The target was 1-deoxy-D-xylulose-5-phosphate synthase.

Target sequence: MPDRIMYVQLKTGYDLDRGPSWVGWVRFSKTWKTAYFHGRTLRRWPGMFDANFFDADSGEEFWLSGPKRDRTDGRYSRQQPEVDEDAREAYEAFLQGGSLPGKERG

Starting binder: MSKKERLKKDLVEYAKRIEKAKDFEERKEIAQELADKYKDDPELSEVVTSLKYMFELDFPELPSEDDVDELWEEFLNQ

All structures and binding effects described here were predicted by computation, not measured in experiments.

The first trial put arginine in place of Phe24 in binder helix 2, and predicted affinity rose. Arginine kept the packing against target Trp63 and also reached target Arg75, an added contact that may have outweighed their like charges. This design became the parent.

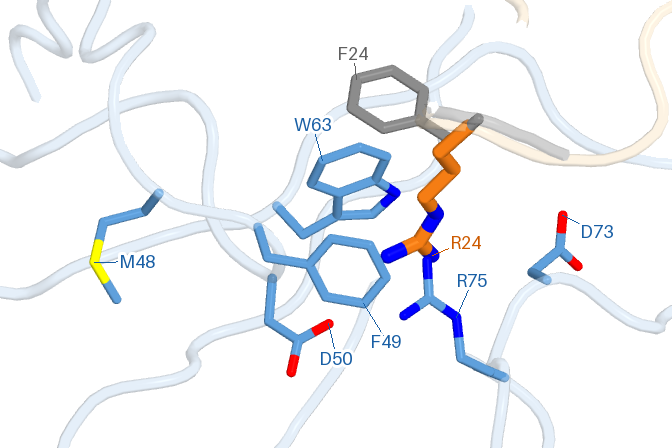
Arginine (orange) in place of Phe24 (gray), with target Phe49, Trp63 and Arg75 (blue). Only one of the repeated predictions is pictured each time, with dashes for its possible hydrogen bonds; the text follows the consensus of the predictions, so the two can differ.

Trial 2 combined isoleucine in place of Lys28 (helix 2) and of Leu71 (helix 4) with tryptophan in place of Glu74 (helix 4). The predicted effect was negative. Position 28 lost a faint contact with target Met48, and position 71 stayed peripheral. Tryptophan lay against target Lys30 and Thr31 but gave up glutamate's salt bridge to that lysine, one plausible cost.

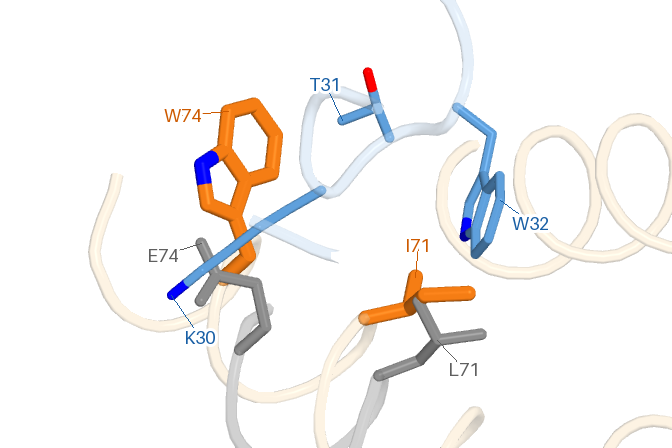
Tryptophan in place of Glu74 and isoleucine in place of Leu71, with target Lys30, Thr31 and Trp32.

With tyrosine in place of Ser50 (helix 3) and arginine in place of Glu74, predicted affinity fell sharply in trial 3. No reliable complex emerged. Tyrosine may have crowded target Lys30 through Trp32, which serine had only grazed, and arginine could have repelled that lysine.

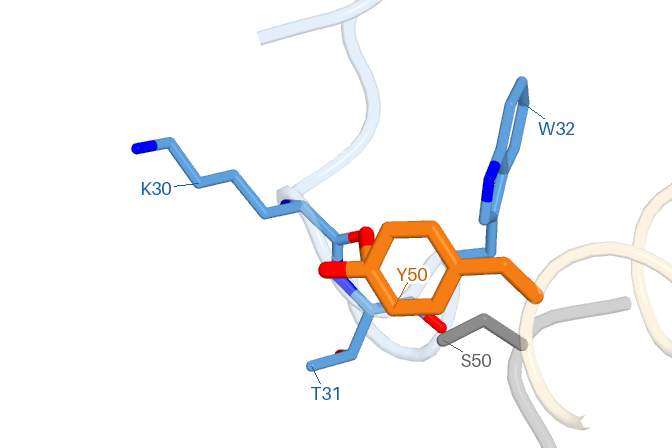
Tyrosine in place of Ser50, with target Lys30, Thr31 and Trp32.

Trial 4 introduced lysine in place of loop residue Pro60 and, in helix 4, threonine in place of Asp67 and histidine in place of Phe75. The predicted effect was strongly negative, and the binder's placement became uncertain. Proline had rested against target Pro67, Phe94 and Leu100, a nonpolar patch probably unsuited to lysine, although the other substitutions may have contributed.

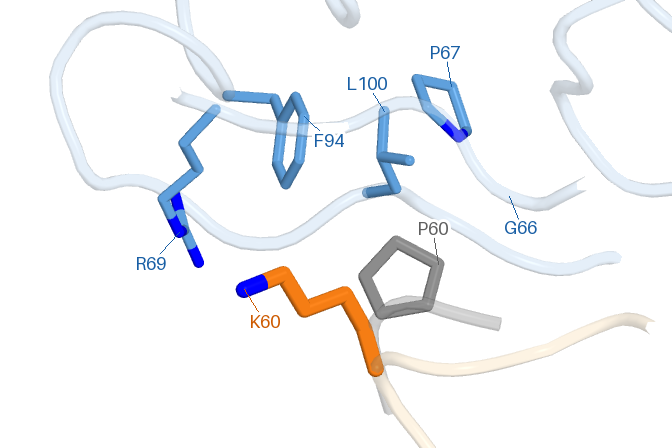
Lysine in place of Pro60, with target Pro67, Phe94 and Leu100.

In trial 5, phenylalanine in place of loop residue Glu61 made predicted affinity fall steeply. Glutamate had no stable target partner in the parent, and the variant could not be placed reliably, so contacts did not explain the loss.

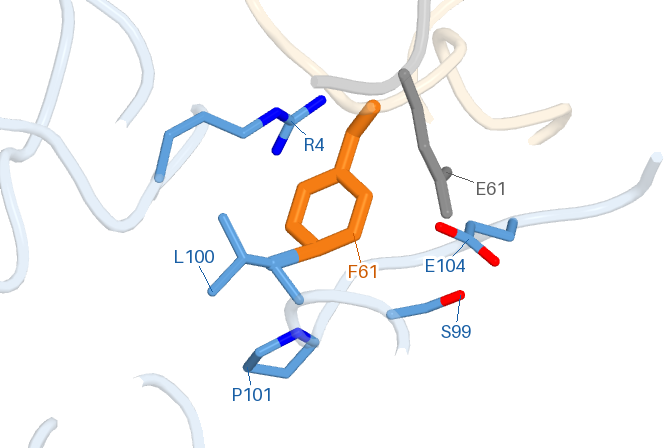
Phenylalanine in place of Glu61, with target Arg4, Ser99 and Leu100.

Trial 6 paired tyrosine in place of Lys28 with isoleucine in place of Phe75, and predicted affinity rose substantially. Whereas lysine had only brushed target Met48, tyrosine packed against target Phe49 and Trp63; isoleucine preserved the contact with target Thr31. Binder Arg24 gained a hydrogen bond to the target's Phe49 backbone, and binder Leu57 a backbone hydrogen bond to target Ser65. Aromatic packing plausibly helped, though neither substitution was tested alone. Both passed into the new parent.

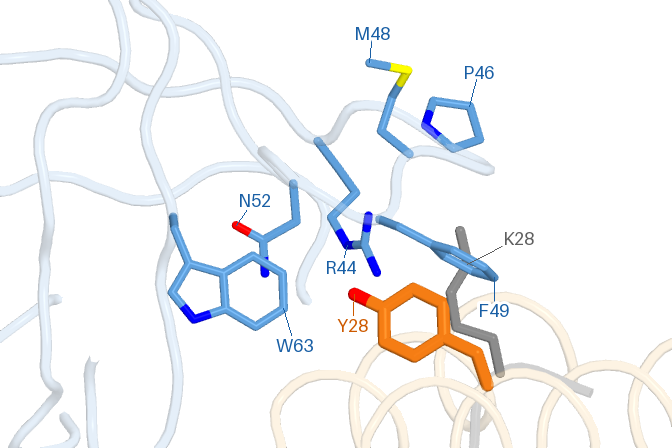
Tyrosine in place of Lys28, with target Met48, Phe49 and Trp63.

Glutamate in place of Thr49 and glutamine in place of Met54, both in helix 3, had a large negative predicted effect in trial 7. Position 49 still lacked a stable contact, and position 54 still met target Trp32. Elsewhere, binder Tyr28 lost both aromatic partners, and binder Glu46 lost its salt bridge to target Lys33.

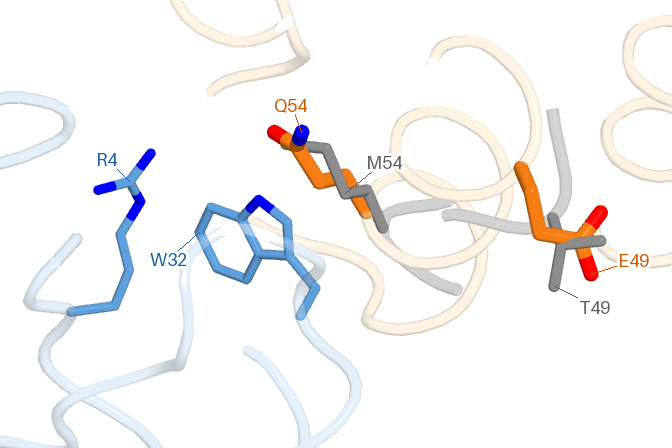
Glutamine in place of Met54 and glutamate in place of Thr49, with target Arg4 and Trp32.

Trial 8 put phenylalanine in place of Arg24, lysine in place of Tyr28 and alanine in place of Ser50. Predicted affinity fell markedly. Helix 2 lost contacts with target Phe49 and Arg75, probably loosening that edge of the interface, and alanine could not keep serine's hydrogen bond to the target's Thr31 backbone.

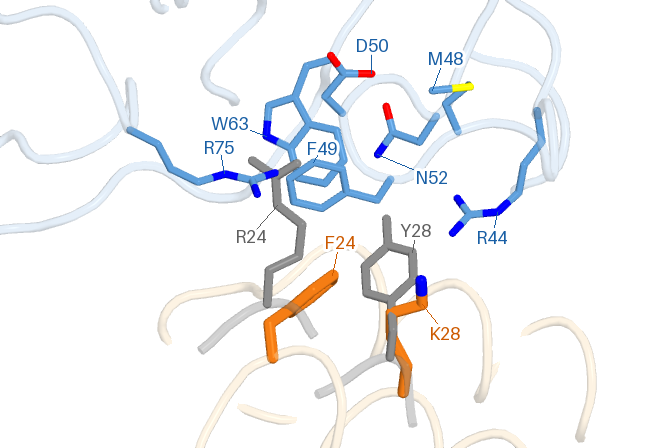
Phenylalanine in place of Arg24 and lysine in place of Tyr28, with target Phe49, Trp63 and Arg75.

Trial 9 tested glutamine in place of Met54 alone, with a strongly negative predicted effect. Both side chains touched target Trp32, suggesting that its indole ring favored a nonpolar partner over an amide. This substitution could also have accounted for trial 7.

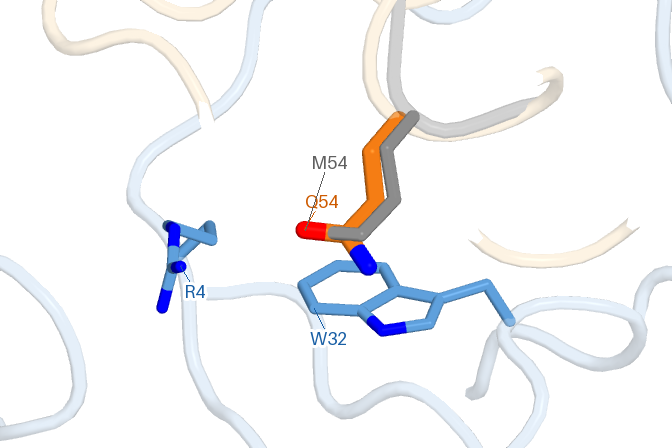
Glutamine in place of Met54, with target Arg4 and Trp32.

With histidine in place of Leu57 (helix 3) and arginine in place of Ile75, trial 10 fell far below the parent in predicted affinity. Leucine had occupied a pocket of target Met6, Phe28, Phe53 and Leu64. Histidine gained a hydrogen bond to the target's Trp32 backbone but lost that pocket's Met6 and Leu64, while arginine left target Thr31. Either polar replacement may have sacrificed useful packing.

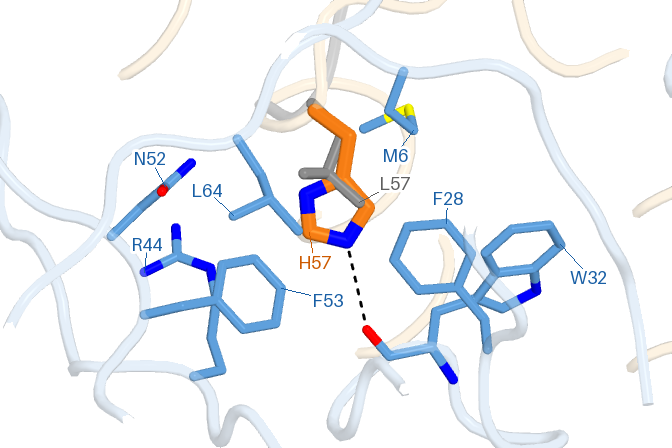
Histidine in place of Leu57, with target Met6, Phe28, Trp32, Phe53 and Leu64.

Trial 11 brought tyrosine in place of Glu25 (helix 2), alanine in place of Leu57 and methionine in place of Leu71. Predicted affinity fell sharply, leaving no dependable bound structure. Alanine was probably too small for leucine's pocket, and tyrosine could not reproduce glutamate's salt bridge to target Arg75.

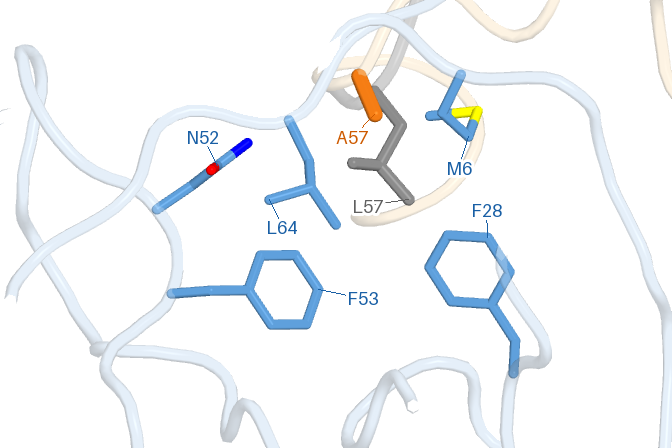
Alanine in place of Leu57, with target Met6, Phe28, Phe53 and Leu64.

Phenylalanine in place of Arg24, alone in trial 12, had a large negative predicted effect. The ring met target Phe49 and Trp63 but could not donate arginine's hydrogen bond to the target backbone. Binder Glu25 also lost its salt bridge to target Arg75.

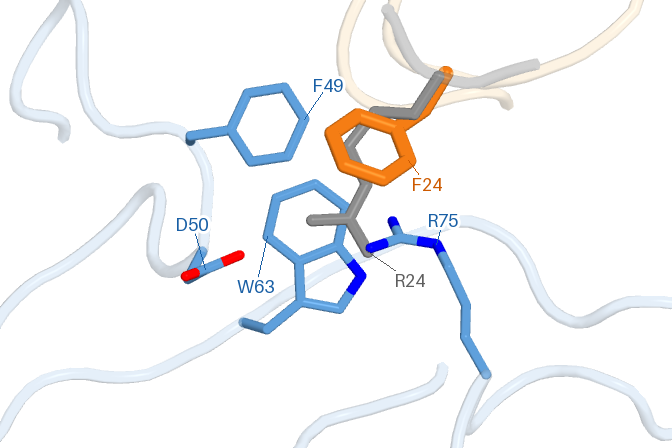
Phenylalanine in place of Arg24, with target Phe49, Asp50, Trp63 and Arg75.

Trial 13 combined phenylalanine in place of Arg24, lysine in place of Tyr28 and glycine in place of loop residue Asp58. Predicted affinity fell steeply, and the binding arrangement was unresolved. Removing aspartate's salt bridge to target Lys68 may have compounded the helix 2 reversions.

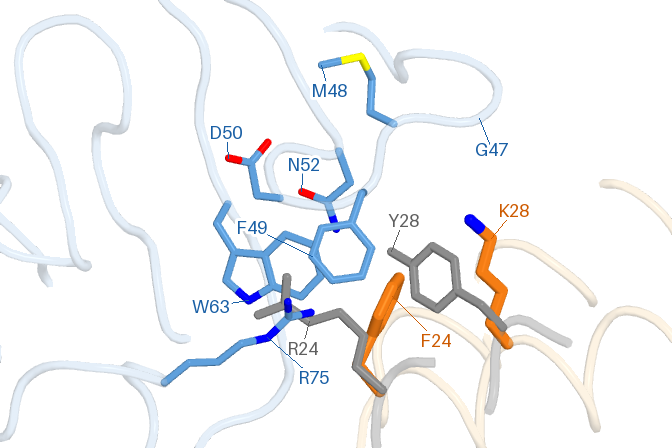
Phenylalanine in place of Arg24 and lysine in place of Tyr28, with target Met48, Phe49, Trp63 and Arg75.

For tyrosine in place of Arg24 in trial 14, the predicted effect was strongly negative. Of arginine's partners only target Trp63 remained, and binder Tyr28 lost its contact with that ring. Neither aromatic replacement appeared to match arginine's reach and hydrogen bonding.

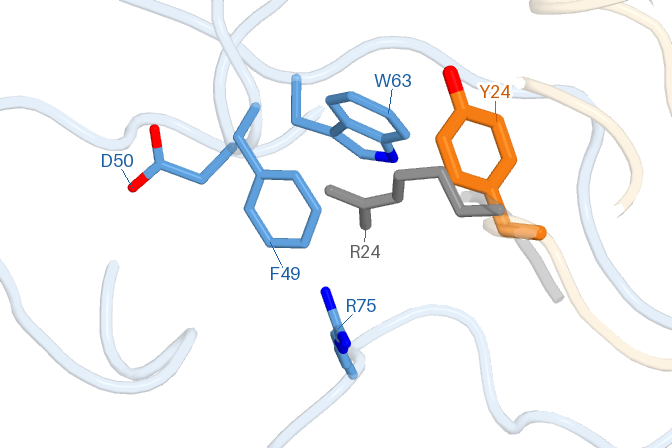
Tyrosine in place of Arg24, with target Phe49, Asp50, Trp63 and Arg75.

Trial 15 put valine in place of Leu11 (helix 1), alanine in place of Ser50 and isoleucine in place of Tyr53 (helix 3), and predicted affinity rose. Position 11 had no stable target contact before or after. Alanine traded serine's contacts with target Thr31 for packing against target Trp32, which isoleucine also reached while retaining target Lys33 and Arg44. Binder Leu57 joined them, although binder Tyr28 lost target Phe49. Fuller nonpolar coverage of the tryptophan may have explained the joint gain. All three substitutions were carried forward.

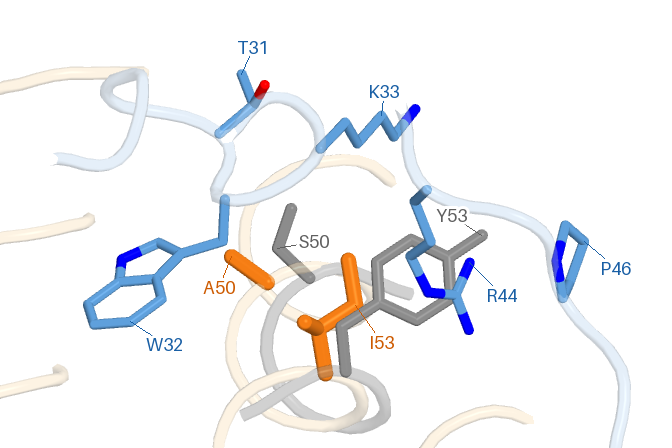
Isoleucine in place of Tyr53 and alanine in place of Ser50, with target Thr31, Trp32, Lys33 and Arg44.

In trial 16, isoleucine in place of Met54, phenylalanine in place of Leu57 and alanine in place of Asp58 left predicted affinity essentially unchanged. Isoleucine kept target Trp32, and phenylalanine kept leucine's contacts while adding target Phe53, but the salt bridge to target Lys68 disappeared. Gains and losses may have cancelled, and the parent was retained.

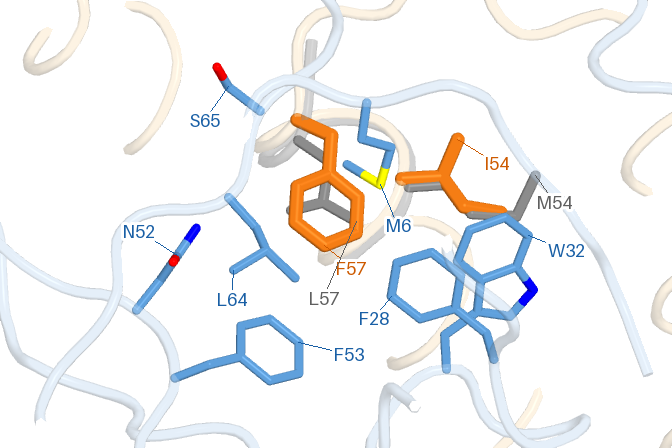
Phenylalanine in place of Leu57 and isoleucine in place of Met54, with target Met6, Phe28, Trp32, Phe53 and Leu64.

The best design came from trial 15, with predicted affinity far above that of the starting binder: MSKKERLKKDVVEYAKRIEKAKDREERYEIAQELADKYKDDPELSEVVTALKIMFELDFPELPSEDDVDELWEEILNQ

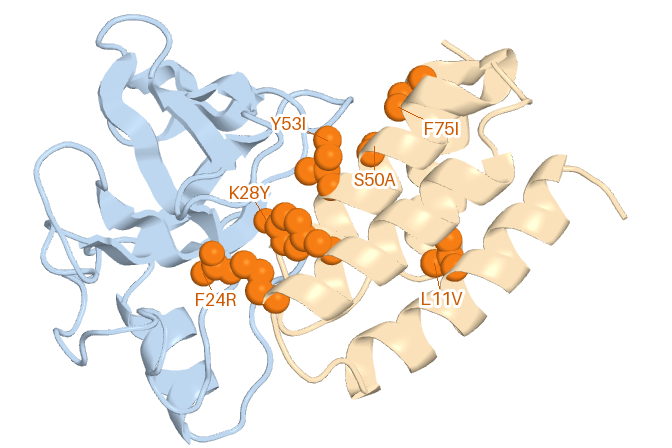
The final complex, with the target pale blue, the binder pale orange and side chains differing from the start as orange spheres.

Overall, the predictions favored a nonpolar center. Binder Ala50, Ile53, Met54 and Phe59 surrounded target Trp32, binder Leu57 filled the adjoining pocket, and binder Pro60 covered the patch around target Phe94. Isoleucine at 54 and phenylalanine at 57 appeared tolerable in combination. Near target Trp63, the binder did best with arginine at 24 and tyrosine at 28, the latter introduced alongside isoleucine at 75. Binder Glu25, Glu46, Glu56, Asp58 and Asp67 formed salt bridges with the target's basic residues.

The predictions disfavored phenylalanine or tyrosine at binder position 24, glutamine at 54 and phenylalanine at 61. Less directly, the combined trials argued against bulk at 50, small or polar residues at 57, lysine at 60, loss of glutamate at 74 and polar residues at 75.